How can a nanobody grip a site that mixes greasy helical side chains with exposed loop backbone and scattered charges? It must cover the nonpolar surface without leaving polar groups buried and unpartnered. The target is a ribbon-helix-helix domain-containing protein from an unclassified Pelagibacterium.

Target: MPTSEIADLLDGAAIDALAEPEFRVLSLKGERKGIRLEAIFWQALDQIAANLGVPRNTLVLWIISAAGHDRSNATSVLRSVIVAYLLDEFEHKKPRRRPLSAPVPAMTDPR

Starting binder: QVQLQESGGGLVQAGGSLRLSCAASGSTFDGDPMGWYRQAPGKEREQVAGIYVDGDISYADSVKGRFTISRDNDTVYLQMNSLKPEDTAVYYCAAIWLETGGGYILRRYWGQGTQVTVSS

The two are predicted to dock like this:
């Protein structure tokens, strides 16, 4: 059965939709920035923003600002942060470890 | 590492007010996204208010018009007015940090919490 599910996952039309570049203009306090990212990264950003309790546009513009000032780096930084966050989340879903982004309280001391 | 210290909790009668404070230390970025969360016994932690890099603010529907979040440098405040018994919870300060040395790690840090108890 893995072959039929793999064939579905490798459907070129589904892959093209996930890889479709989407250009969005983000505005914060009168500053406007145009960002081009593949659809799957916008979807991931929406989920990460919801998890962190931060508006998506605020999160994106804050990441770009915090990581550096070179415009040519912005999408590379965003993809890297997205993947690093998701890998960190995956690691913290393992049984009974000290999660870094997970529920509180005590991340180091139980008392 | 970012460390958060809450203060200002306590016991108050319904209709009363409290002001919570959260001092952040170890931060190197002005305007890091910060916020307040609460967790009542047996319930999941929920966001109460957030304050962001450009002064943008959000509130949970259950506290709109009664709670006010503000920031003064490295300290974030939550003014809580018209308190109700259902506001009883442990209140946590949180901050979001991006480590840029060695890998752009996005993390949320929590304070230890401060108890707010509203009696009827």
């Amino acid at each position: 059965m893995p072959t039929s599910e793999i064939a579905d996952l490798l459907d070129g039309a589904a892959i093209d939709a996930l890889a479709e570049p989407e250009f969005r203009v983000l505005s914060l306090k009168g500053e406007r920035k145009g960002i081009r990212l593949e659809a799957i990264f916008w979807q991931a950003l929406d989920q990460i923003a919801a998890n962190l309790g931060v508006p998506r546009n605020t999160l994106v513009l804050w990441i770009i600002s915090a990581a550096g000032h070179d415009r040519s780096n912005a999408t590379s930084v965003l993809r890297s942060v997205i993947v690093a966050y998701l890998l960190d989340e995956f690691e913290h879903k393992k049984p009974r470890r000290r999660p870094l982004s997970a529920p509180v309280p005590a991340m180091t001391d139980p008392r | 590492q970012v460390q958060l210290q809450e203060s200002g909790g306590g016991l108050v009668q319904a209709g009363g007010s409290l002001r919570l404070s959260c001092a952040a230390s170890g931060s190197t970025f002005d305007g890091d996204p910060m916020g307040w969360y609460r967790q009542a016994p047996g319930k999941e932690r929920e966001q109460v208010a957030g304050i962001y890099v450009d002064g943008d603010i959000s509130y949970a529907d259950s506290v709109k018009g009664r709670f006010t979040i503000s920031r003064d440098n490295d300290t974030v405040y939550l003014q809580m007015n018209s308190l109700k018994p259902e506001d009883t919870a442990v209140y946590y300060c949180a901050a979001i940090w991006l480590e840029t040395g060695g890998g752009y790690i996005l993390r949320r840090y929590w304070g230890q919490g401060t108890q707010v108890t509203v009696s009827s």

All structures and binding outcomes here are computed, not measured.

Initially, the binder's CDR3 loop lies against the target's helices, CDR1 meets target W62 and A66, and CDR2 reaches the loops around target K29 and G53. Each binder mutant is compared with the reference, the best design so far, and its mutations are kept only if it replaces that reference.

## Mutant 1

Do D to E at position 54, T to L at 100 and R to Y at 108 diminish binding?

Prediction: Yes, diminished. Binder D54 touches target L28 and K29, T100 grazes target A66, and R108 hydrogen-bonds to the backbone of target N51 and L52. The mutant cannot be placed reliably, and no single mutation can be blamed.

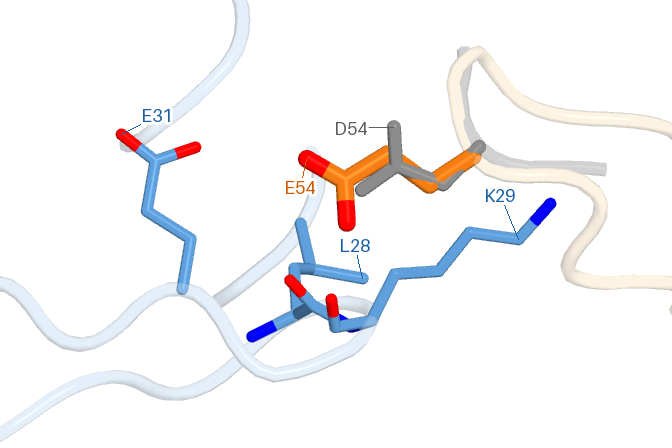
D to E at position 54, overlaid on the reference pose, with the old side chain gray, the new orange, and target L28, K29 and E31 blue. Here and below, any dashes link polar atoms that lie close in one sampled model; the discussion ignores those that don't recur across predictions.

## Mutant 2

Is L to V at position 98 favourable for binding?

Prediction: No, unfavourable. Binder L98 nestles among target W62, I63, A66 and V81. Valine may be too short to fill this nonpolar patch, though the mutant's pose is uncertain.

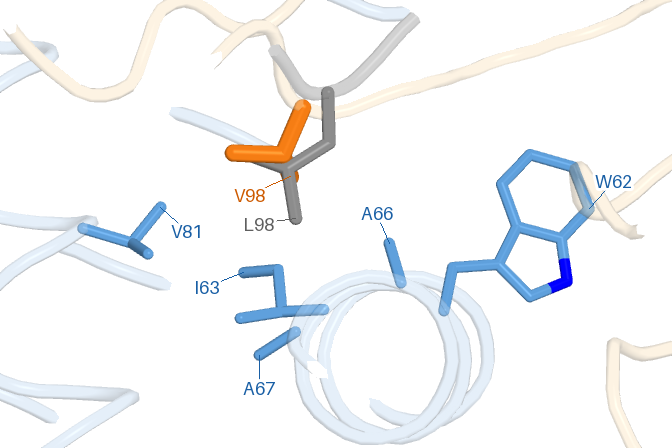
L to V at position 98, with target W62, I63, A66 and V81.

## Mutant 3

Which binds more tightly, the reference or the mutant with S to R at position 58?

Prediction: The mutant, which becomes the reference. Serine has no lasting contact, whereas arginine rests against target P55, probably thanks to its length. Elsewhere, binder D32 gains a hydrogen bond to target W62, and binder I96 leaves target V54.

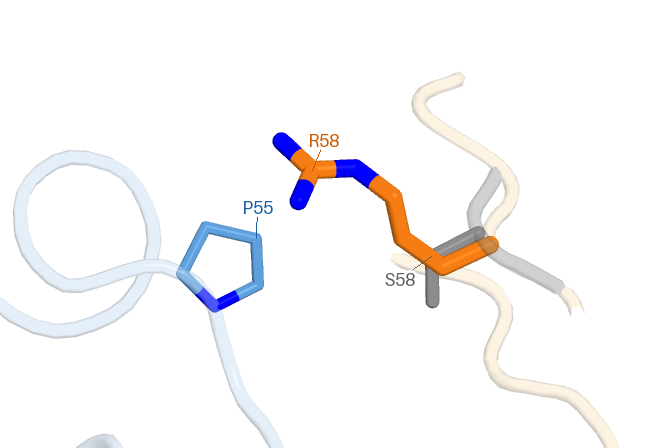
S to R at position 58, with target P55.

## Mutant 4

Does D to N at position 32 diminish binding?

Prediction: No, it is enhanced, and N32 is kept. A hydrogen bond to target W62 gives way to packing against it. A neutral amide may be easier than a carboxylate to withdraw from water beside that ring.

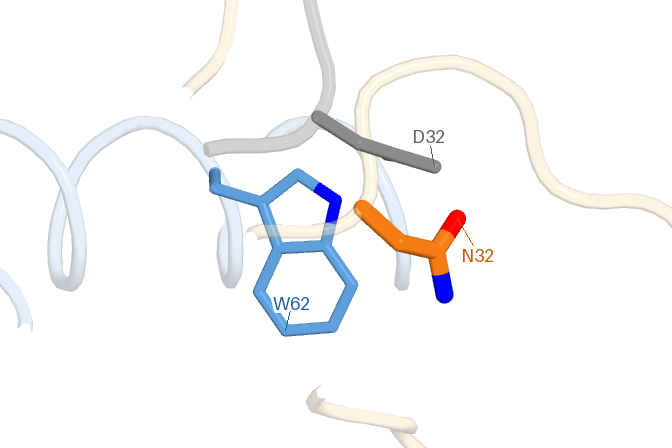
D to N at position 32, with target W62.

## Mutant 5

Are R to V at position 58, L to W at 98 and R to S at 107 favourable together?

Prediction: No, strongly unfavourable. In the reference, R58 meets target P55, L98 sits beside target W62, and R107 forms a salt bridge with target D88. No dependable pose emerges; crowding and the lost charge are both plausible causes.

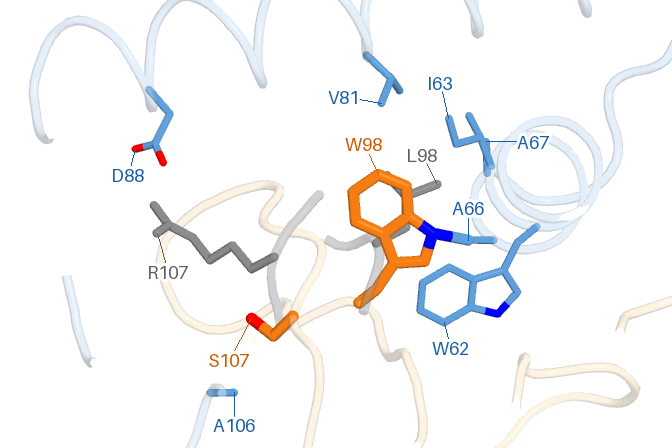
L to W at position 98 and R to S at 107, with target W62, V81 and D88.

## Mutant 6

With I to R at position 105, does mutant or reference bind more tightly?

Prediction: Neither; they look equivalent, so I105 stays. Isoleucine only brushes target A84, while arginine forms a salt bridge with target D88. Binder L98 loses target V81, perhaps offsetting that gain.

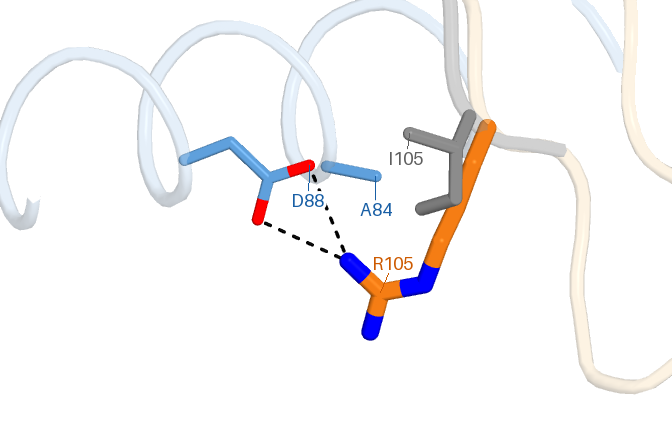
I to R at position 105, with target A84 and D88.

## Mutant 7

Is binding diminished by I to V at position 96 with W to V at 97?

Prediction: No, it is enhanced, and both carry forward. Binder position 96 still presses on target L52 and W62, and 97 still skims that tryptophan. The contacts do not explain the gain.

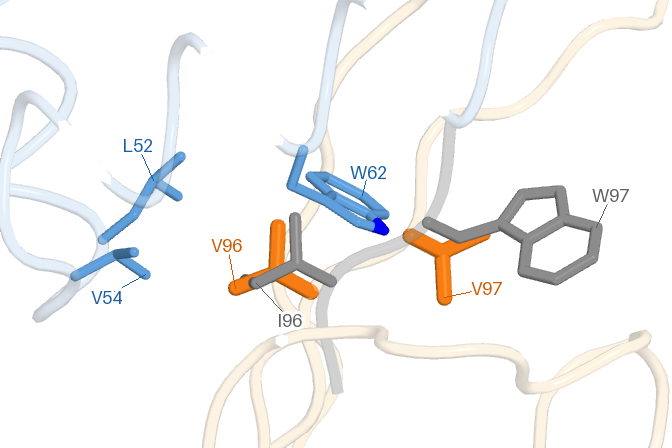
I to V at position 96 and W to V at 97, with target L52, V54 and W62.

## Mutant 8

Do G to T at position 31, I to T at 57 and I to L at 105 favour binding?

Prediction: Yes, and all three are kept. Binder position 31 goes from grazing target W62 to hydrogen-bonding it through backbone, 57 still lacks a steady partner, and 105 adds target A84 to its contact with D88. Binder Y104 gains target V77, while binder R108 loses its hydrogen bond to target L52. The credit cannot be divided.

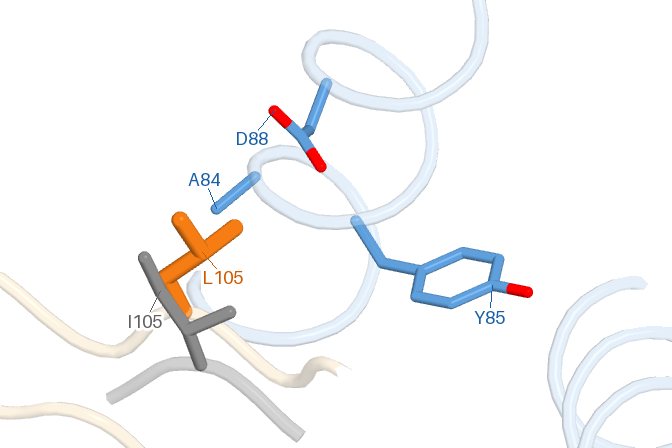
I to L at position 105, with target A84, Y85 and D88.

## Mutant 9

Which binds more tightly, the reference or the mutant with T to V at position 31, L to E at 106 and R to D at 107?

Prediction: The reference, by far. Its T31 bonds to target W62, L106 sits among target L52, L59, W62, I63, V81 and Y85, and R107 pairs with target D88. The mutant's placement is unresolved, but carboxylates in a greasy pocket and beside an aspartate are probably costly.

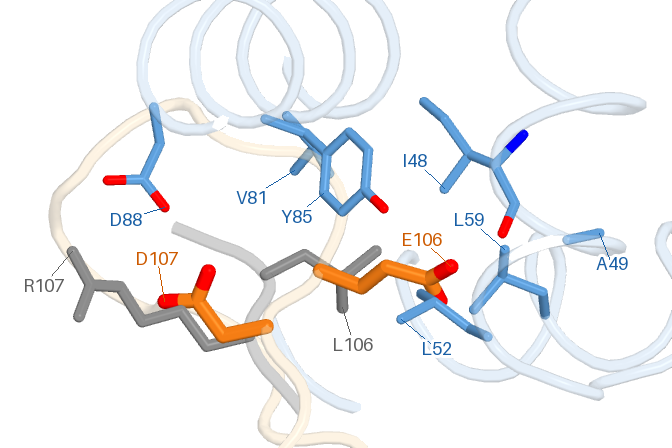
L to E at position 106 and R to D at 107, overlaid on the reference pose, with target L52, L59, Y85 and D88.

## Mutant 10

Is T to S at position 31 a favourable change?

Prediction: It is neutral, so T31 stays. Both residues hydrogen-bond to target W62 through their backbone, suggesting that threonine's methyl is dispensable. Binder L98 also gains target I63, without evident benefit.

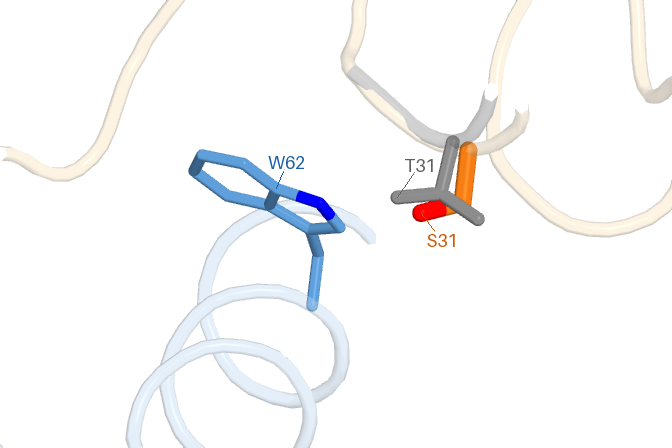
T to S at position 31, with target W62.

## Mutant 11

Does Y to F at position 52 favour binding?

Prediction: It neither helps nor harms, and Y52 stays. Both rings lie against target V54, P55 and T58. Tyrosine's hydrogen bond to the backbone of target G53 disappears, so packing seems to matter more than the hydroxyl.

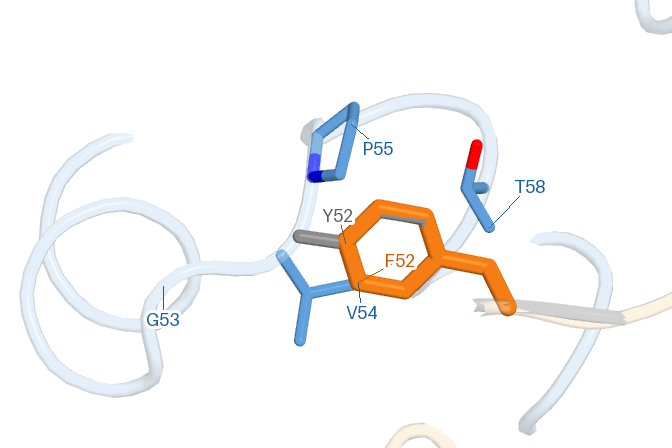
Y to F at position 52, with target G53, V54, P55 and T58.

## Mutant 12

Given Y to W at position 104 and R to Y at 107, does mutant or reference bind more tightly?

Prediction: The reference. Binder W104 retains tyrosine's contacts with target A67, V77 and V81 and adds S80, but binder Y107 finds no stable partner. Losing the salt bridge to target D88 may outweigh any extra packing.

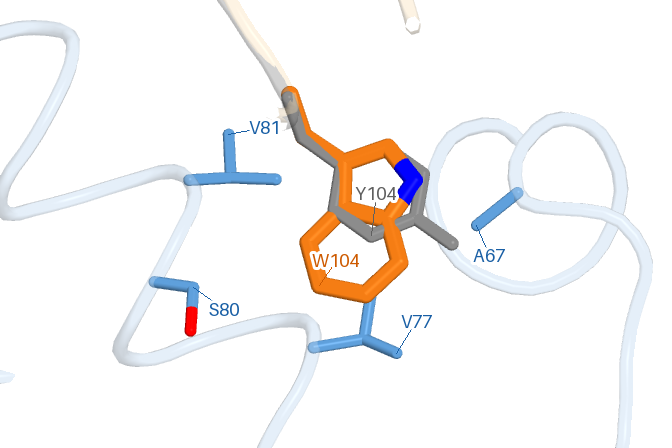
Y to W at position 104, with target A67, V77, S80 and V81.

## Mutant 13

Does R to E at position 107 diminish binding?

Prediction: Yes, diminished. The salt bridge to target D88 vanishes, and glutamate, possibly repelled, settles on nothing. Binder D54 regains target L28 and binder R108 its bond to target L52, without making up the loss.

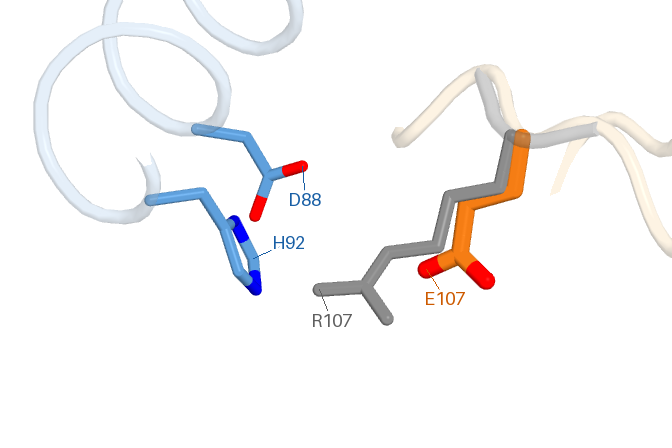
R to E at position 107, with target D88 and H92.

## Mutant 14

Are L to M at position 106 and R to H at 107 favourable?

Prediction: No, strongly unfavourable. Methionine keeps leucine's pocket but misses target L59, and histidine offers target D88 a hydrogen bond instead of a salt bridge. The binder shifts, gaining contacts through V53 and R108 but losing those of N32, Y37 and Q47 that respectively pack on target W62, bond to L52 and pack on G53. The cost may therefore be spread across the interface.

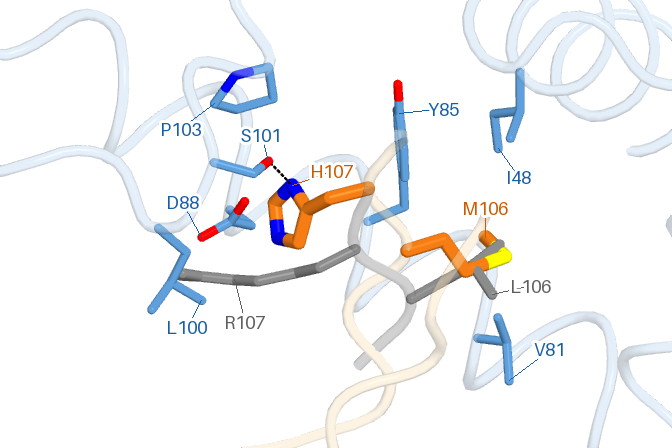
L to M at position 106 and R to H at 107, with target V81, Y85 and D88.

## Mutant 15

Compare L to F at position 98 with the reference: which binds more tightly?

Prediction: The reference does. Phenylalanine keeps target W62 and A66 and trades A67 for I63 and V81. However, binder L105 and L106 lose target A84 and Y85 respectively, suggesting that the ring unsettles nearby packing.

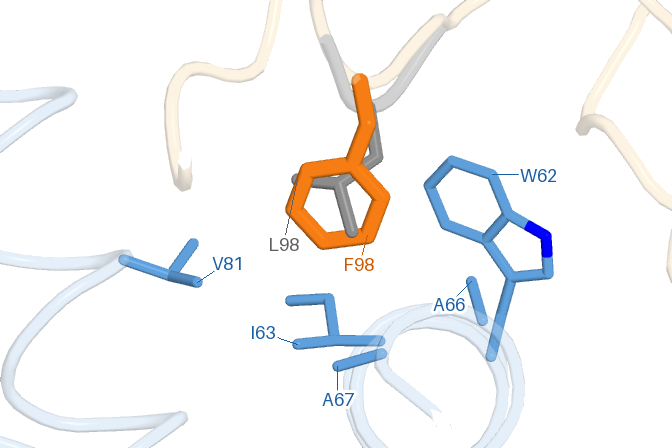
L to F at position 98, with target W62, I63, A66, A67 and V81.

## Mutant 16

Do L to K at position 98, Y to W at 104 and R to Y at 108 diminish binding?

Prediction: Yes, greatly. Binder L98 and Y104 cover nonpolar surface around target A67, and binder R108 bonds to the backbone of target N51. Burying lysine or losing that bond could hurt, but the mutant has no trustworthy pose to check.

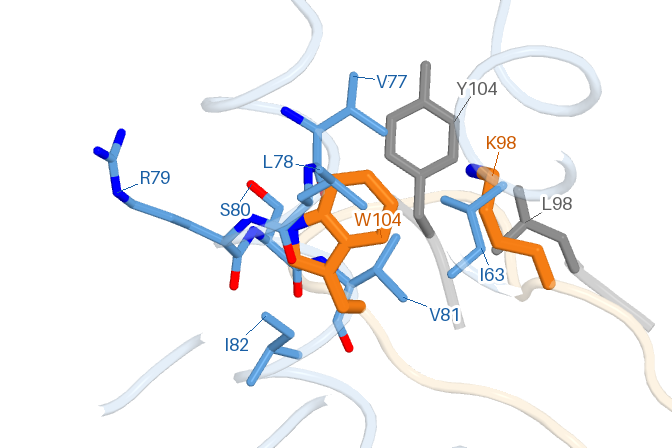
Y to W at position 104 and L to K at 98, overlaid on the reference pose, with target I63, V77 and V81.

## What the target wants

Mutant 8 is the best overall and is predicted to bind far better than the start, with a confidently modelled interface. It accumulates T31, N32, T57, R58, V96, V97 and L105.

Final binder: QVQLQESGGGLVQAGGSLRLSCAASGSTFDTNPMGWYRQAPGKEREQVAGIYVDGDTRYADSVKGRFTISRDNDTVYLQMNSLKPEDTAVYYCAAVVLETGGGYLLRRYWGQGTQVTVSS

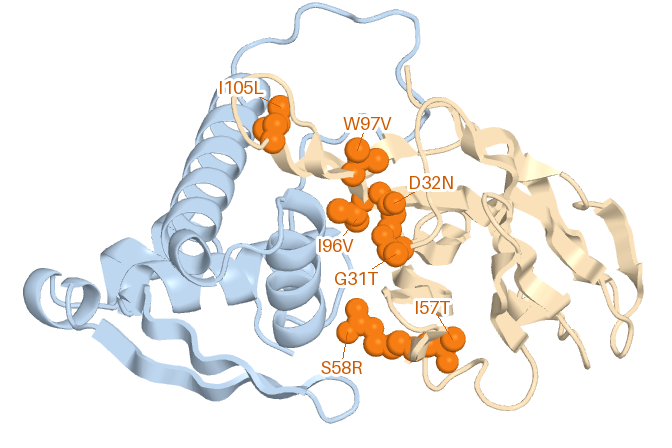
The final complex, with the target pale blue, the binder pale orange and side chains that differ from the start as orange spheres.

The predictions favour a closely fitted nonpolar CDR3, with binder V96, L98, Y104, L105 and L106 covering the helical face around target W62 and V81, and R107 pairing with target D88. Leucine at 98 outperforms both smaller valine and larger phenylalanine.

Around this core, they favour neutral N32 beside target W62, and long R58 and an aromatic ring at binder position 52 against target P55. Binder Y37, Q47 and R108 supply hydrogen bonds to target backbone, and either threonine or serine serves at 31.

The predictions argue against resizing binder L98 or reversing the charge at 107. Charges at 98 or 106, methionine at 106 and tyrosine at 108 also look risky, though each appears only alongside other mutations.